# Side-chain replacements in an antibody Fv against a phage head-tail connector protein

The target was a phage gp6-like head-tail connector protein from Bacilli, possibly represented here by a single domain. The site comprised a loop and the helices around it. The binder was an antibody Fv, with one heavy-chain and one light-chain variable domain. All structures and binding outcomes came from computation, and none was measured.

Target sequence: MAEFITASELADELHIDQTPEELATLGALIKDASAIVRGSISPDLTEADALVKAPEQFNRLVGSVATSLYYDRALTNGFSHGQMIILQQITGIVKGGA

Starting design: VH: DVQLQESGPGLVKPSQSLSLTCSVTGYSITSRYRWNWIRQFPGNKLEWMGYIEYDGDTEYNPSLKNRVSITRDTSKNQFFLKLNSVTAEDTARYYCTRADKDSQYWGQGTLVTVSA VL: DIVMTQSQKFMSTSVGDRVSITCKASQNIGKLLAWYQQKPGQSPKLLIYSASTRATGVPDRFTGSGSGTDFTLTINNMKSEDLADYFCQQGFMHYSTFGAGTKLELK

The predicted pose of the binder on its target:
């Protein structure tokens, strides 16, 4: 099972200093991004289920959305086109597996 | 200290193109963030028009279809709005903006009137 | 397109009152809802993001609530400096859309 992205890993990718304040912020934003992504697919989709069904796509999208939130807390530009494509891929996997 | 400043013609004739420049100081437009154009119509309605990202990727409001394009000149640290085939309904105050975590930088805005 | 509806164009209020401004999304947007304040002659200012999180420097008398399609901005103990236009904004789709705004006025 793929491991879920951590605040430390995201901070490394973004070249953000790993102060306690920044790690706490990134951790909260990763949680927010997970909830946003899952809620956009289904109100009942759990993080555990998403990680089981589409681990690579879910991790990638959560990391991408958390990055967007880090620089723009309001997500004023919405999901990018690329983020929407990944969201559609996860939706297909989660709902289409019957 | 980041500052954004819009510039361009304040009067444009119908059917022509509207072209605006956002000049950015205090931060490189290639370092991070999405660099936006937003307009506000008479009556205060706001419309997000599009952005160019630090890596050059663009996204546009689908309601503007193929009329809008956003480009940049990284050597001048500027990004540009072009809106084609304008009508009186495009009369608005045009802002360039950038987010900054939980706050935002806005230019002062420039009024563009579309009139014969 | 996601349509953001603020059903009240104007709201009359008094200093000290509790004011609630509503916003309805045409489809489920989760908590991807922001509130902006705009005073005359100024650009909009972010107040609330993610439906309920206050931006830095925003007084705690401003609270946001809701999820899905129905959202509320509440101002407790309204002050004269709170007289402004208030806009909701969705950040769910790959584009953003705004409500038409609600203007707070003195009674």
């Amino acid at each position: 099972m793929a491991e879920f992205i951590t605040a430390s890993e995201l901070a490394d990718e973004l070249h953000i200093d790993q102060t306690p304040e920044e790690l706490a912020t990134l951790g909260a934003l990763i949680k927010d991004a997970s909830a946003i992504v899952r809620g956009s697919i289904s109100p009942d989709l759990t993080e555990a289920d998403a990680l089981v069904k589409a681990p690579e796509q879910f991790n990638r999208l959560v990391g991408s959305v958390a990055t967007s939130l880090y620089y723009d807390r309001a997500l004023t530009n919405g999901f990018s086109h690329g983020q929407m494509i990944i969201l559609q891929q996860i939706t297909g996997i989660v709902k289409g597996g019957a | 200290d980041v500052q954004l400043q819009e510039s361009g013609p304040g009067l444009v004739k119908p059917s022509q193109s509207l072209s605006l420049t956002c000049s950015v100081t205090g931060y490189s437009i290639t370092s991070r963030y999405r660099w936006n154009w937003i307009r506000q119509f008479p009556g205060n309605k706001l419309e997000w028009m599009g952005y160019i990202e630090y890596d050059g990727d663009t996204e546009y409001n689908p309601s503007l279809k193929n009329r809008v394009s956003i480009t940049r000149d990284t050597s001048k640290n500027q990004f540009f709005l072009k809106l084609n085939s304008v009508t009186a309904e495009d009369t608005a105050r045009y802002y360039c903006t950038r987010a900054d975590k939980d706050s935002q930088y806005w230019g002062q805005g420039t009024l563009v009137t579309v009139s014969a | 397109d996601i349509v953001m509806t603020q059903s009240q164009k104007f709201m009359s209020t008094s200093v000290g009152d509790r004011v609630s401004i509503t916003c309805k999304a045409s489809q489920n947007i989760g908590k991807l809802l922001a509130w902006y304040q705009q005073k005359p002659g100024q650009s909009p200012k972010l107040l609330i993001y993610s439906a309920s999180t206050r931006a830095t420097g925003v007084p705690d008398r401003f609270t946001g609530s809701g999820s899905g399609t129905d959202f509320t901005l509440t101002i407790n103990n309204m002050k004269s400096e709170d007289l402004a236009d208030y806009f909701c904004q969705q950040g769910f789709m790959h584009y953003s859309t705004f409500g038409a705004g609600t203007k707070l006025e003195l009674k």

Residues were numbered sequentially along each chain, not by an antibody convention. The target loop ran from Asp72 to Ser80. Each trial was built on and compared with the best design so far, called the template.

## Contacts along the target loop

Trial 1 tested heavy-chain Arg32Gly + Lys101Tyr, for which binding was expected to be far weaker than the template's. Arg32 had rested against target Tyr71. Lys101, in CDR-H3, had formed a salt bridge with target Glu22, lain against Tyr70 and Arg73, and made backbone hydrogen bonds with Tyr71 and Arg73. The variant could not be placed reliably on the target, and the effects of the two replacements could not be separated.

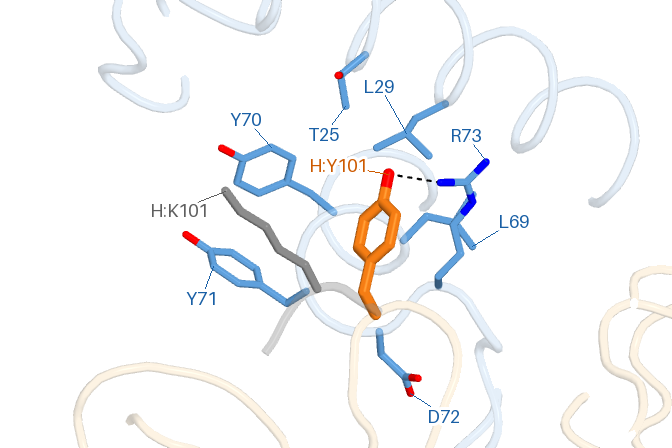
Heavy-chain Lys101Tyr near target Tyr70, Tyr71 and Arg73, with the old side chain gray, the new one orange and target residues blue. Throughout, dashed lines are the polar contacts of just the one model drawn; some don't hold up in repeat predictions, and the text doesn't count them.

In trial 2, the predicted outcome of heavy-chain Ala99Ile was a large loss of target engagement. The small alanine in CDR-H3 had sat against target Asp72, whereas isoleucine gave no dependable bound structure. The position probably lacked room for a larger, branched side chain.

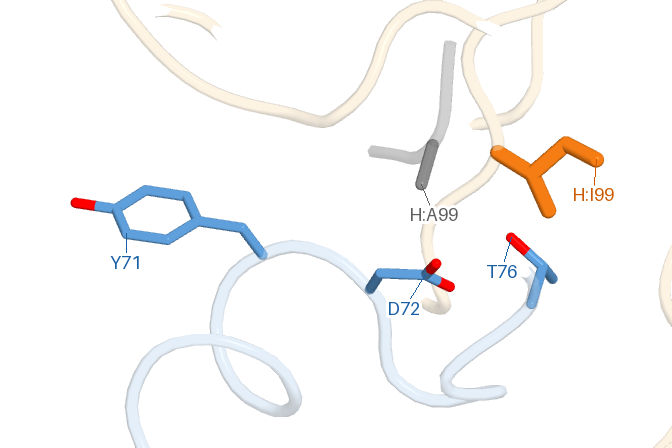
Heavy-chain Ala99Ile overlaid on the earlier pose, with target Tyr71, Asp72 and Thr76.

In the heavy-chain Tyr51Gln variant of trial 3, the modelled hold on the target was weaker. Tyr51, in CDR-H2, had lain against target Asn77. Glutamine kept that contact and added a hydrogen bond, while light-chain contacts around target Ala74 and Thr76 were rearranged. The new bond apparently did not compensate for losing the broad aromatic surface.

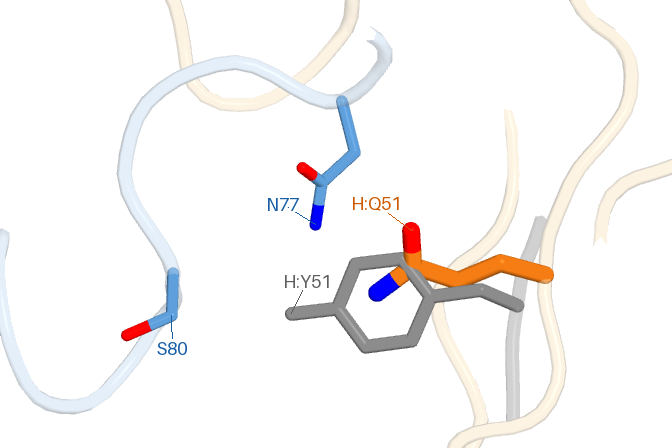
Heavy-chain Tyr51Gln with target Asn77 and Ser80.

Carrying light-chain Leu32Asp in trial 4, the Fv was predicted to be a much weaker binder than the template. This CDR-L1 leucine had nestled against target Ile36 and Leu75, and without it no reliable complex emerged. Burying a carboxylate against these hydrophobic residues would likely be costly.

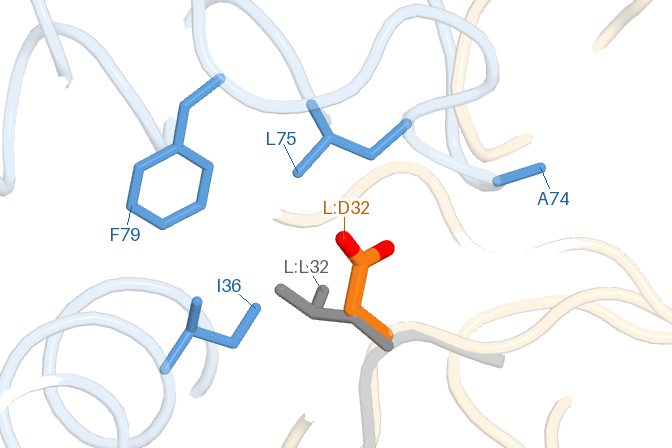
Light-chain Leu32Asp overlaid on the earlier pose, with target Ile36, Leu75 and Phe79.

In trial 5, heavy-chain Arg34Tyr made the binder stick far less tightly in the prediction. The CDR-H1 arginine had lain along target Asn77 and hydrogen-bonded to the backbone of Gly78. The variant's placement was uncertain, but a rigid, neutral ring probably could not reproduce arginine's flexible reach to that backbone.

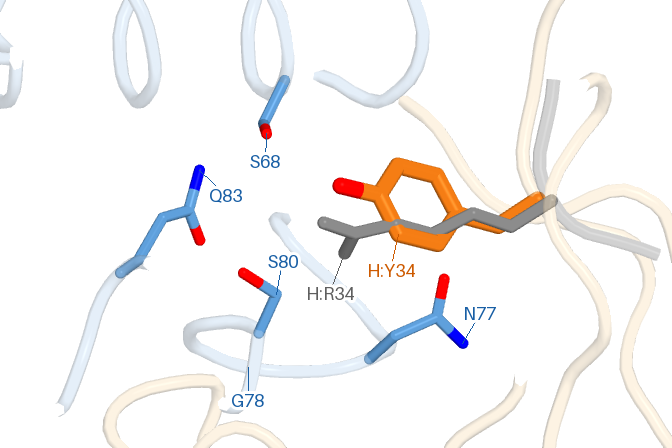
Heavy-chain Arg34Tyr overlaid on the earlier pose, with target Asn77, Gly78 and Gln83.

In trial 6, heavy-chain Glu59Gly + light-chain Gly91Asp lost heavily to the template on predicted binding. Glu59, in CDR-H2, had contacted target His81 and hydrogen-bonded to its backbone, while Gly91, in CDR-L3, had grazed target Leu75, Gly78 and Phe79. No trustworthy bound arrangement was found. Removing the His81 contact, crowding the loop with a charged group, or both could have been responsible.

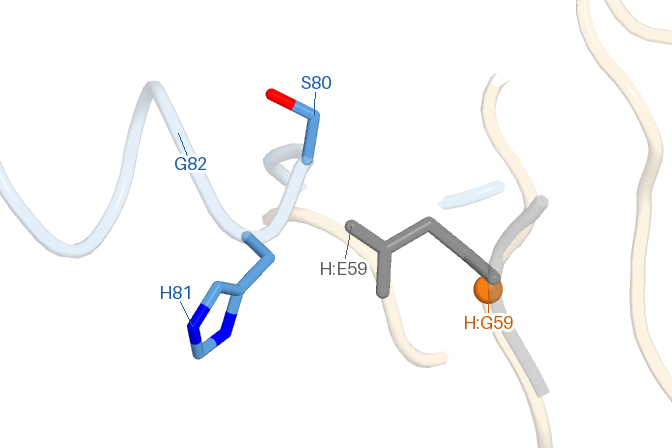
Heavy-chain Glu59Gly overlaid on the earlier pose, with target Ser80, His81 and Gly82.

For heavy-chain Tyr33Arg + Asn36Asp in trial 7, binding was expected to be weaker than the template's. Within CDR-H1, the contact of Tyr33 with target Tyr71 dwindled to a faint touch, and Asp36 lacked the hydrogen bond that asparagine had made to target Asn77. Heavy-chain Arg34 gained a salt bridge with target Asp72, but heavy-chain Glu59 let go of target His81. Neither replacement could be blamed alone.

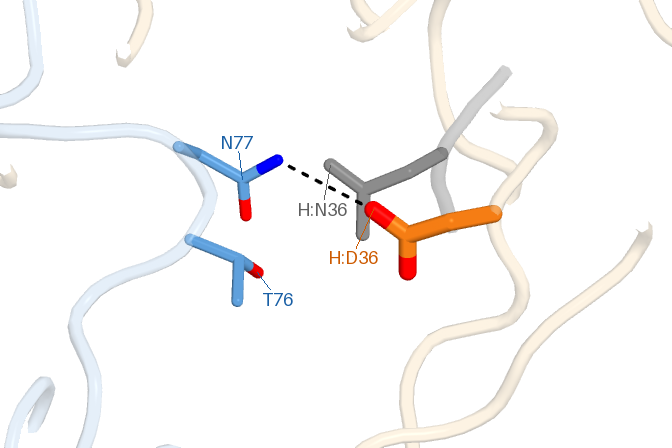
Heavy-chain Asn36Asp with target Thr76 and Asn77.

## The CDR3 loops and the surface around target Tyr71

In trial 8, the computed outcome of light-chain Tyr95Met was an improvement in engagement. The CDR-L3 tyrosine had only brushed target Asn77, and methionine was similarly loose against Asn77 and Gly78. Light-chain Met93 gained contact with target Leu87 but lost its backbone hydrogen bond to Phe79, and heavy-chain Arg34 no longer lay along target Asn77. These contacts did not clearly explain the gain. The variant became the template.

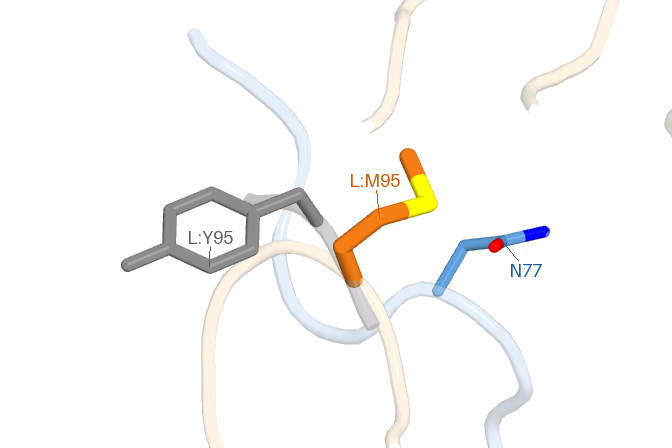
Light-chain Tyr95Met with target Asn77.

In the heavy-chain Asp102Glu variant of trial 9, the predicted hold on the target was much weaker. The CDR-H3 aspartate had rested against target Arg73, whereas glutamate left the complex poorly defined. Because the charge was conserved, the extra side-chain length was the likely problem.

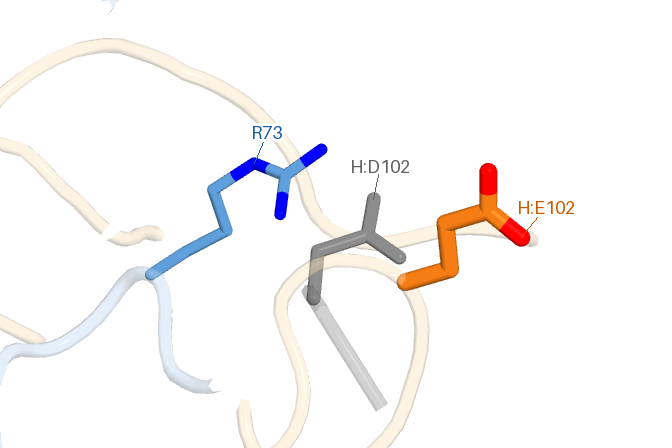
Heavy-chain Asp102Glu overlaid on the earlier pose, with target Arg73.

Carrying heavy-chain Tyr51His + Ala99His in trial 10, the Fv was modelled as a far weaker binder. His51 kept the contact with target Asn77 and added a hydrogen bond, and His99 reached target Thr76 as well as Asp72. However, heavy-chain Tyr33 parted from target Tyr71, and heavy-chain Glu59 from target His81. Extra bulk at position 99 may have displaced the binder, consistent with trial 2, although the pairing left the cause open.

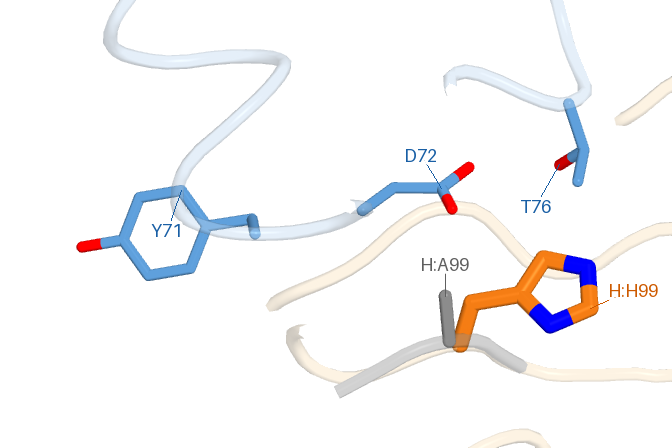
Heavy-chain Ala99His with target Tyr71, Asp72 and Thr76.

In trial 11, heavy-chain Arg32Gly + Asp102Ser was predicted to make the binder stick far less tightly. Glycine offered no lasting contact where arginine had met target Tyr71, and serine only skimmed target Arg73, against which aspartate had rested. Both replacements removed contact surface and a charge, so either could have contributed.

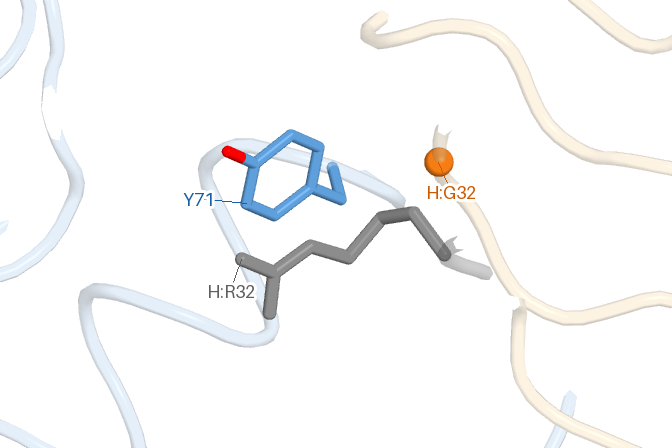
Heavy-chain Arg32Gly with target Tyr71.

In trial 12, heavy-chain Tyr33Ile lost to the template on computed binding. Isoleucine touched target Tyr71 as tyrosine had, so the contacts alone did not explain the loss. An aromatic ring may simply have fitted the target's ring better.

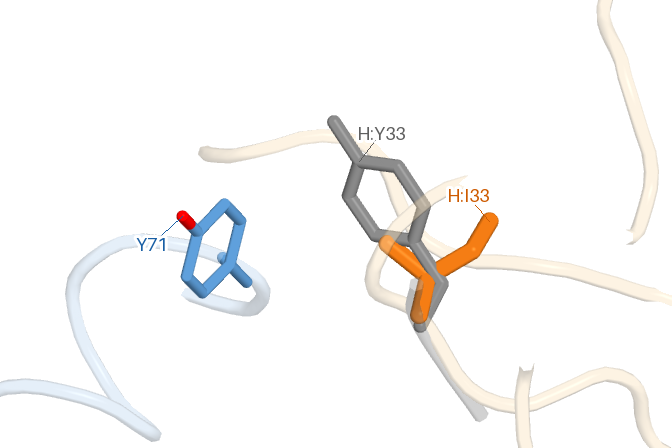
Heavy-chain Tyr33Ile with target Tyr71.

## The target loop backbone and its flanking helices

For light-chain Tyr49Gly + Gly91Ser in trial 13, binding was expected to be stronger than the template's. The framework residue Tyr49 had covered target Arg73 and Ala74, whereas glycine scarcely reached Ala74. At position 91, serine turned glancing contacts into a hydrogen bond to the backbone of target Leu75 and close contact with Thr76. Heavy-chain Arg34 regained target Asn77 and hydrogen-bonded to Gln83, while heavy-chain Lys101 lost its salt bridge with target Glu22 and lay near the like charge of Arg73.

A small hydroxyl-bearing side chain plausibly suited the loop backbone, but neither replacement was tested alone. Both joined light-chain Tyr95Met in the template.

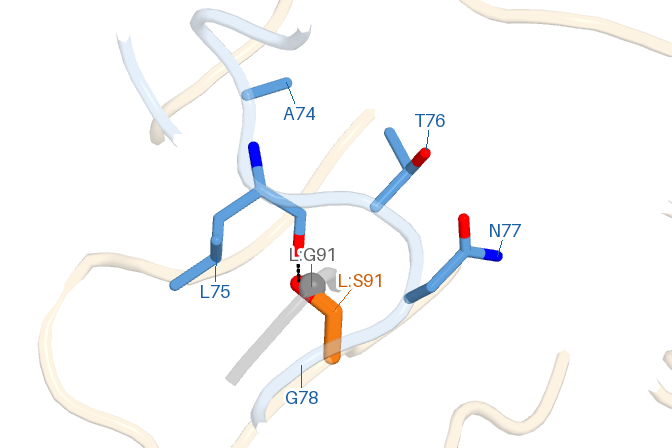
Light-chain Gly91Ser with the target segment from Ala74 to Gly78.

In trial 14, the predicted outcome of heavy-chain Ala99Pro was essentially no change in engagement. Proline met target Asp72 as alanine had, although light-chain Met93 lost contact with target Ser40. The compact ring apparently fitted a space that isoleucine had not. The template kept alanine.

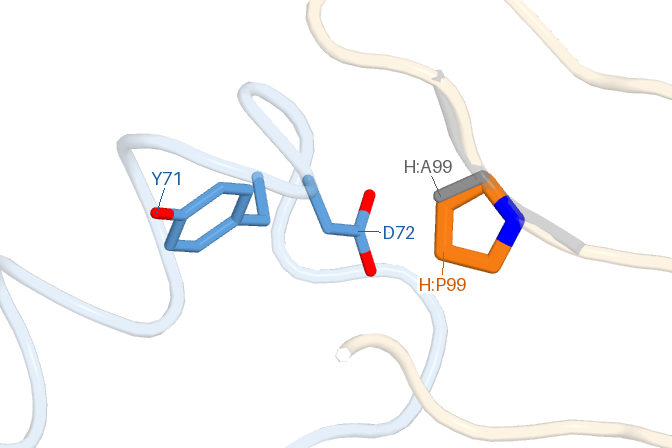
Heavy-chain Ala99Pro with target Tyr71 and Asp72.

In trial 15, with heavy-chain Tyr33Ser + light-chain Gly49Ala, the modelled hold on the target was far weaker. Tyr33 had lain against target Tyr71 and Gly49 had been at the edge of target Ala74, but the variant had no well-defined binding position. Loss of the aromatic ring was a plausible cause given trial 12, though an effect of the added methyl group could not be excluded.

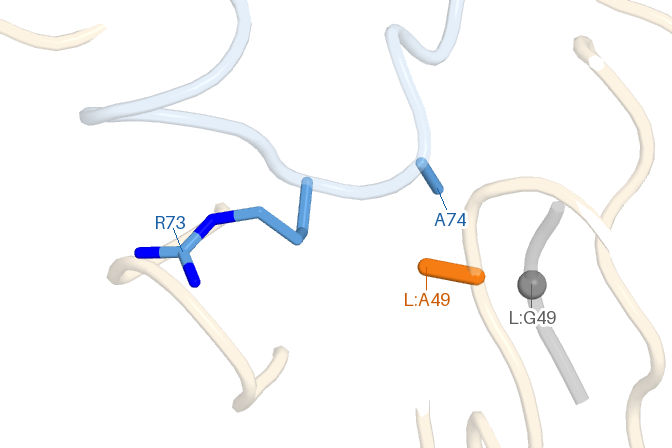
Light-chain Gly49Ala with target Arg73 and Ala74.

Carrying light-chain Ser50Asn in trial 16, the Fv was predicted to bind about as well as the template. Both residues at this CDR-L2 position hydrogen-bonded to the backbone of target Arg73, suggesting that either small, neutral polar group would serve. Serine was retained.

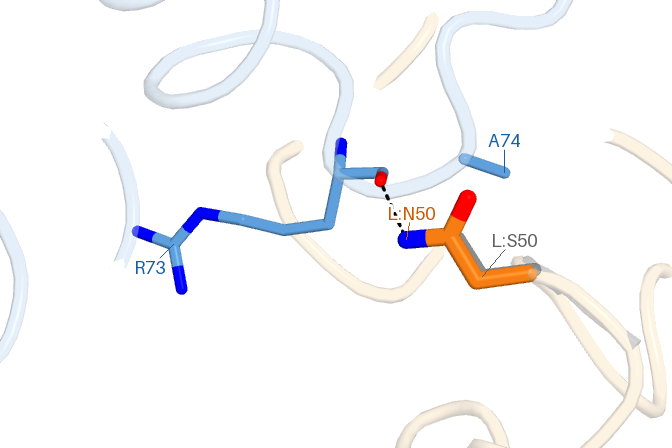
Light-chain Ser50Asn with target Arg73 and Ala74.

In trial 17, heavy-chain Glu59Asp + light-chain Ser50Glu was computed to make the binder stick less tightly. The shorter Asp59 only brushed target His81 and lost the hydrogen bond to its backbone. Glu50 gave up the bond to the backbone of target Arg73 and pressed against Arg73 and the negatively charged Asp32. Light-chain Lys31 gained a salt bridge with that aspartate, but heavy-chain Arg32 and Arg34 lost hydrogen bonds to target Tyr71 and Gln83, respectively. Reduced reach and charge repulsion could both have mattered.

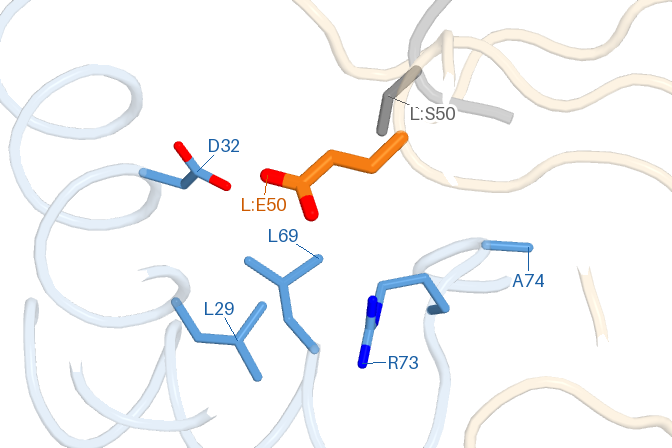
Light-chain Ser50Glu with target Asp32, Arg73 and Ala74.

In trial 18, heavy-chain Arg32Ile + light-chain Met93Ile lost to the template by a wide margin on predicted binding. Ile32 stayed against target Tyr71 but could not supply arginine's hydrogen bond. Ile93 kept the template's backbone bond with target Phe79 and contact with Met84, but no longer reached Ser40. Heavy-chain Arg34 also lost its bond to target Gln83. Long, flexible side chains may have suited these sites better, although their separate contributions were unresolved.

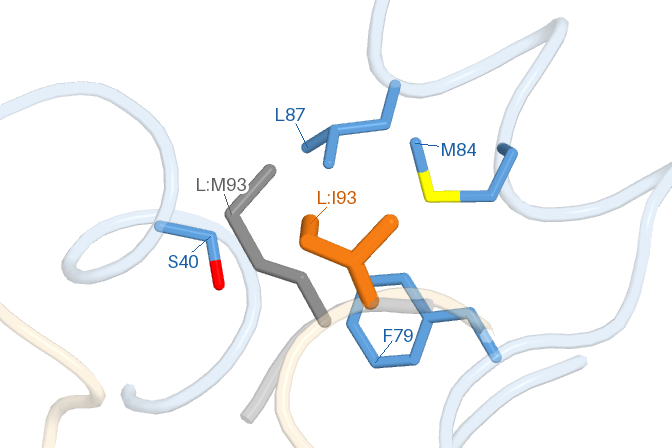
Light-chain Met93Ile with target Ser40, Phe79, Met84 and Leu87.

## The whole interface

The best design was that of trial 13, carrying light-chain Tyr49Gly + Gly91Ser + Tyr95Met with an unchanged heavy chain. It was predicted to bind far better than the starting design, and its interface was modelled with confidence.

Final design: VH: DVQLQESGPGLVKPSQSLSLTCSVTGYSITSRYRWNWIRQFPGNKLEWMGYIEYDGDTEYNPSLKNRVSITRDTSKNQFFLKLNSVTAEDTARYYCTRADKDSQYWGQGTLVTVSA VL: DIVMTQSQKFMSTSVGDRVSITCKASQNIGKLLAWYQQKPGQSPKLLIGSASTRATGVPDRFTGSGSGTDFTLTINNMKSEDLADYFCQQSFMHMSTFGAGTKLELK

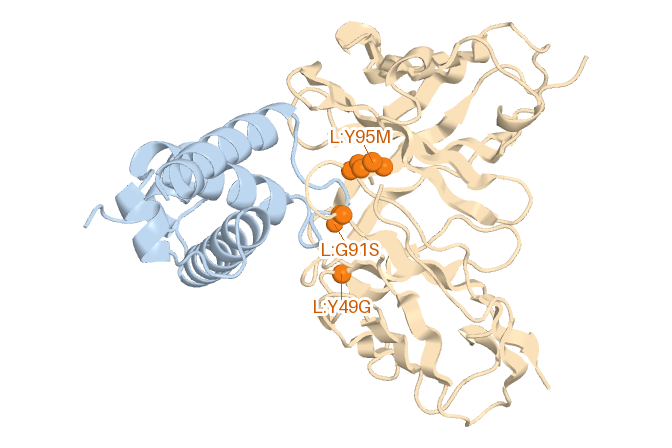
The final complex, with the target pale blue, the binder pale orange and side chains that differ from the start as orange spheres.

Overall, the predictions favored a binder that hydrogen-bonded to the backbone of the target loop and covered the side chains around it. In the heavy chain, single replacements supported aromatic residues at 33 and 51 against target Tyr71 and Asn77, arginine at 34 reaching target Gly78, compact alanine or proline at 99 beside target Asp72, and the short aspartate at 102 against target Arg73. Heavy-chain Arg32, Asn36, Glu59 and Lys101 also appeared worth keeping, though only on evidence from paired replacements.

In the light chain, the predictions favored hydrophobic leucine at 32 against target Ile36 and Leu75, neutral serine or asparagine at 50 for the backbone of target Arg73, methionine at 95, and glycine at 49 together with serine at 91. They disfavored added bulk at heavy-chain 99 or 102, loss of the side chains meeting target Tyr71, and an acidic residue at light-chain 32 or, less certainly, at light-chain 50 or 91.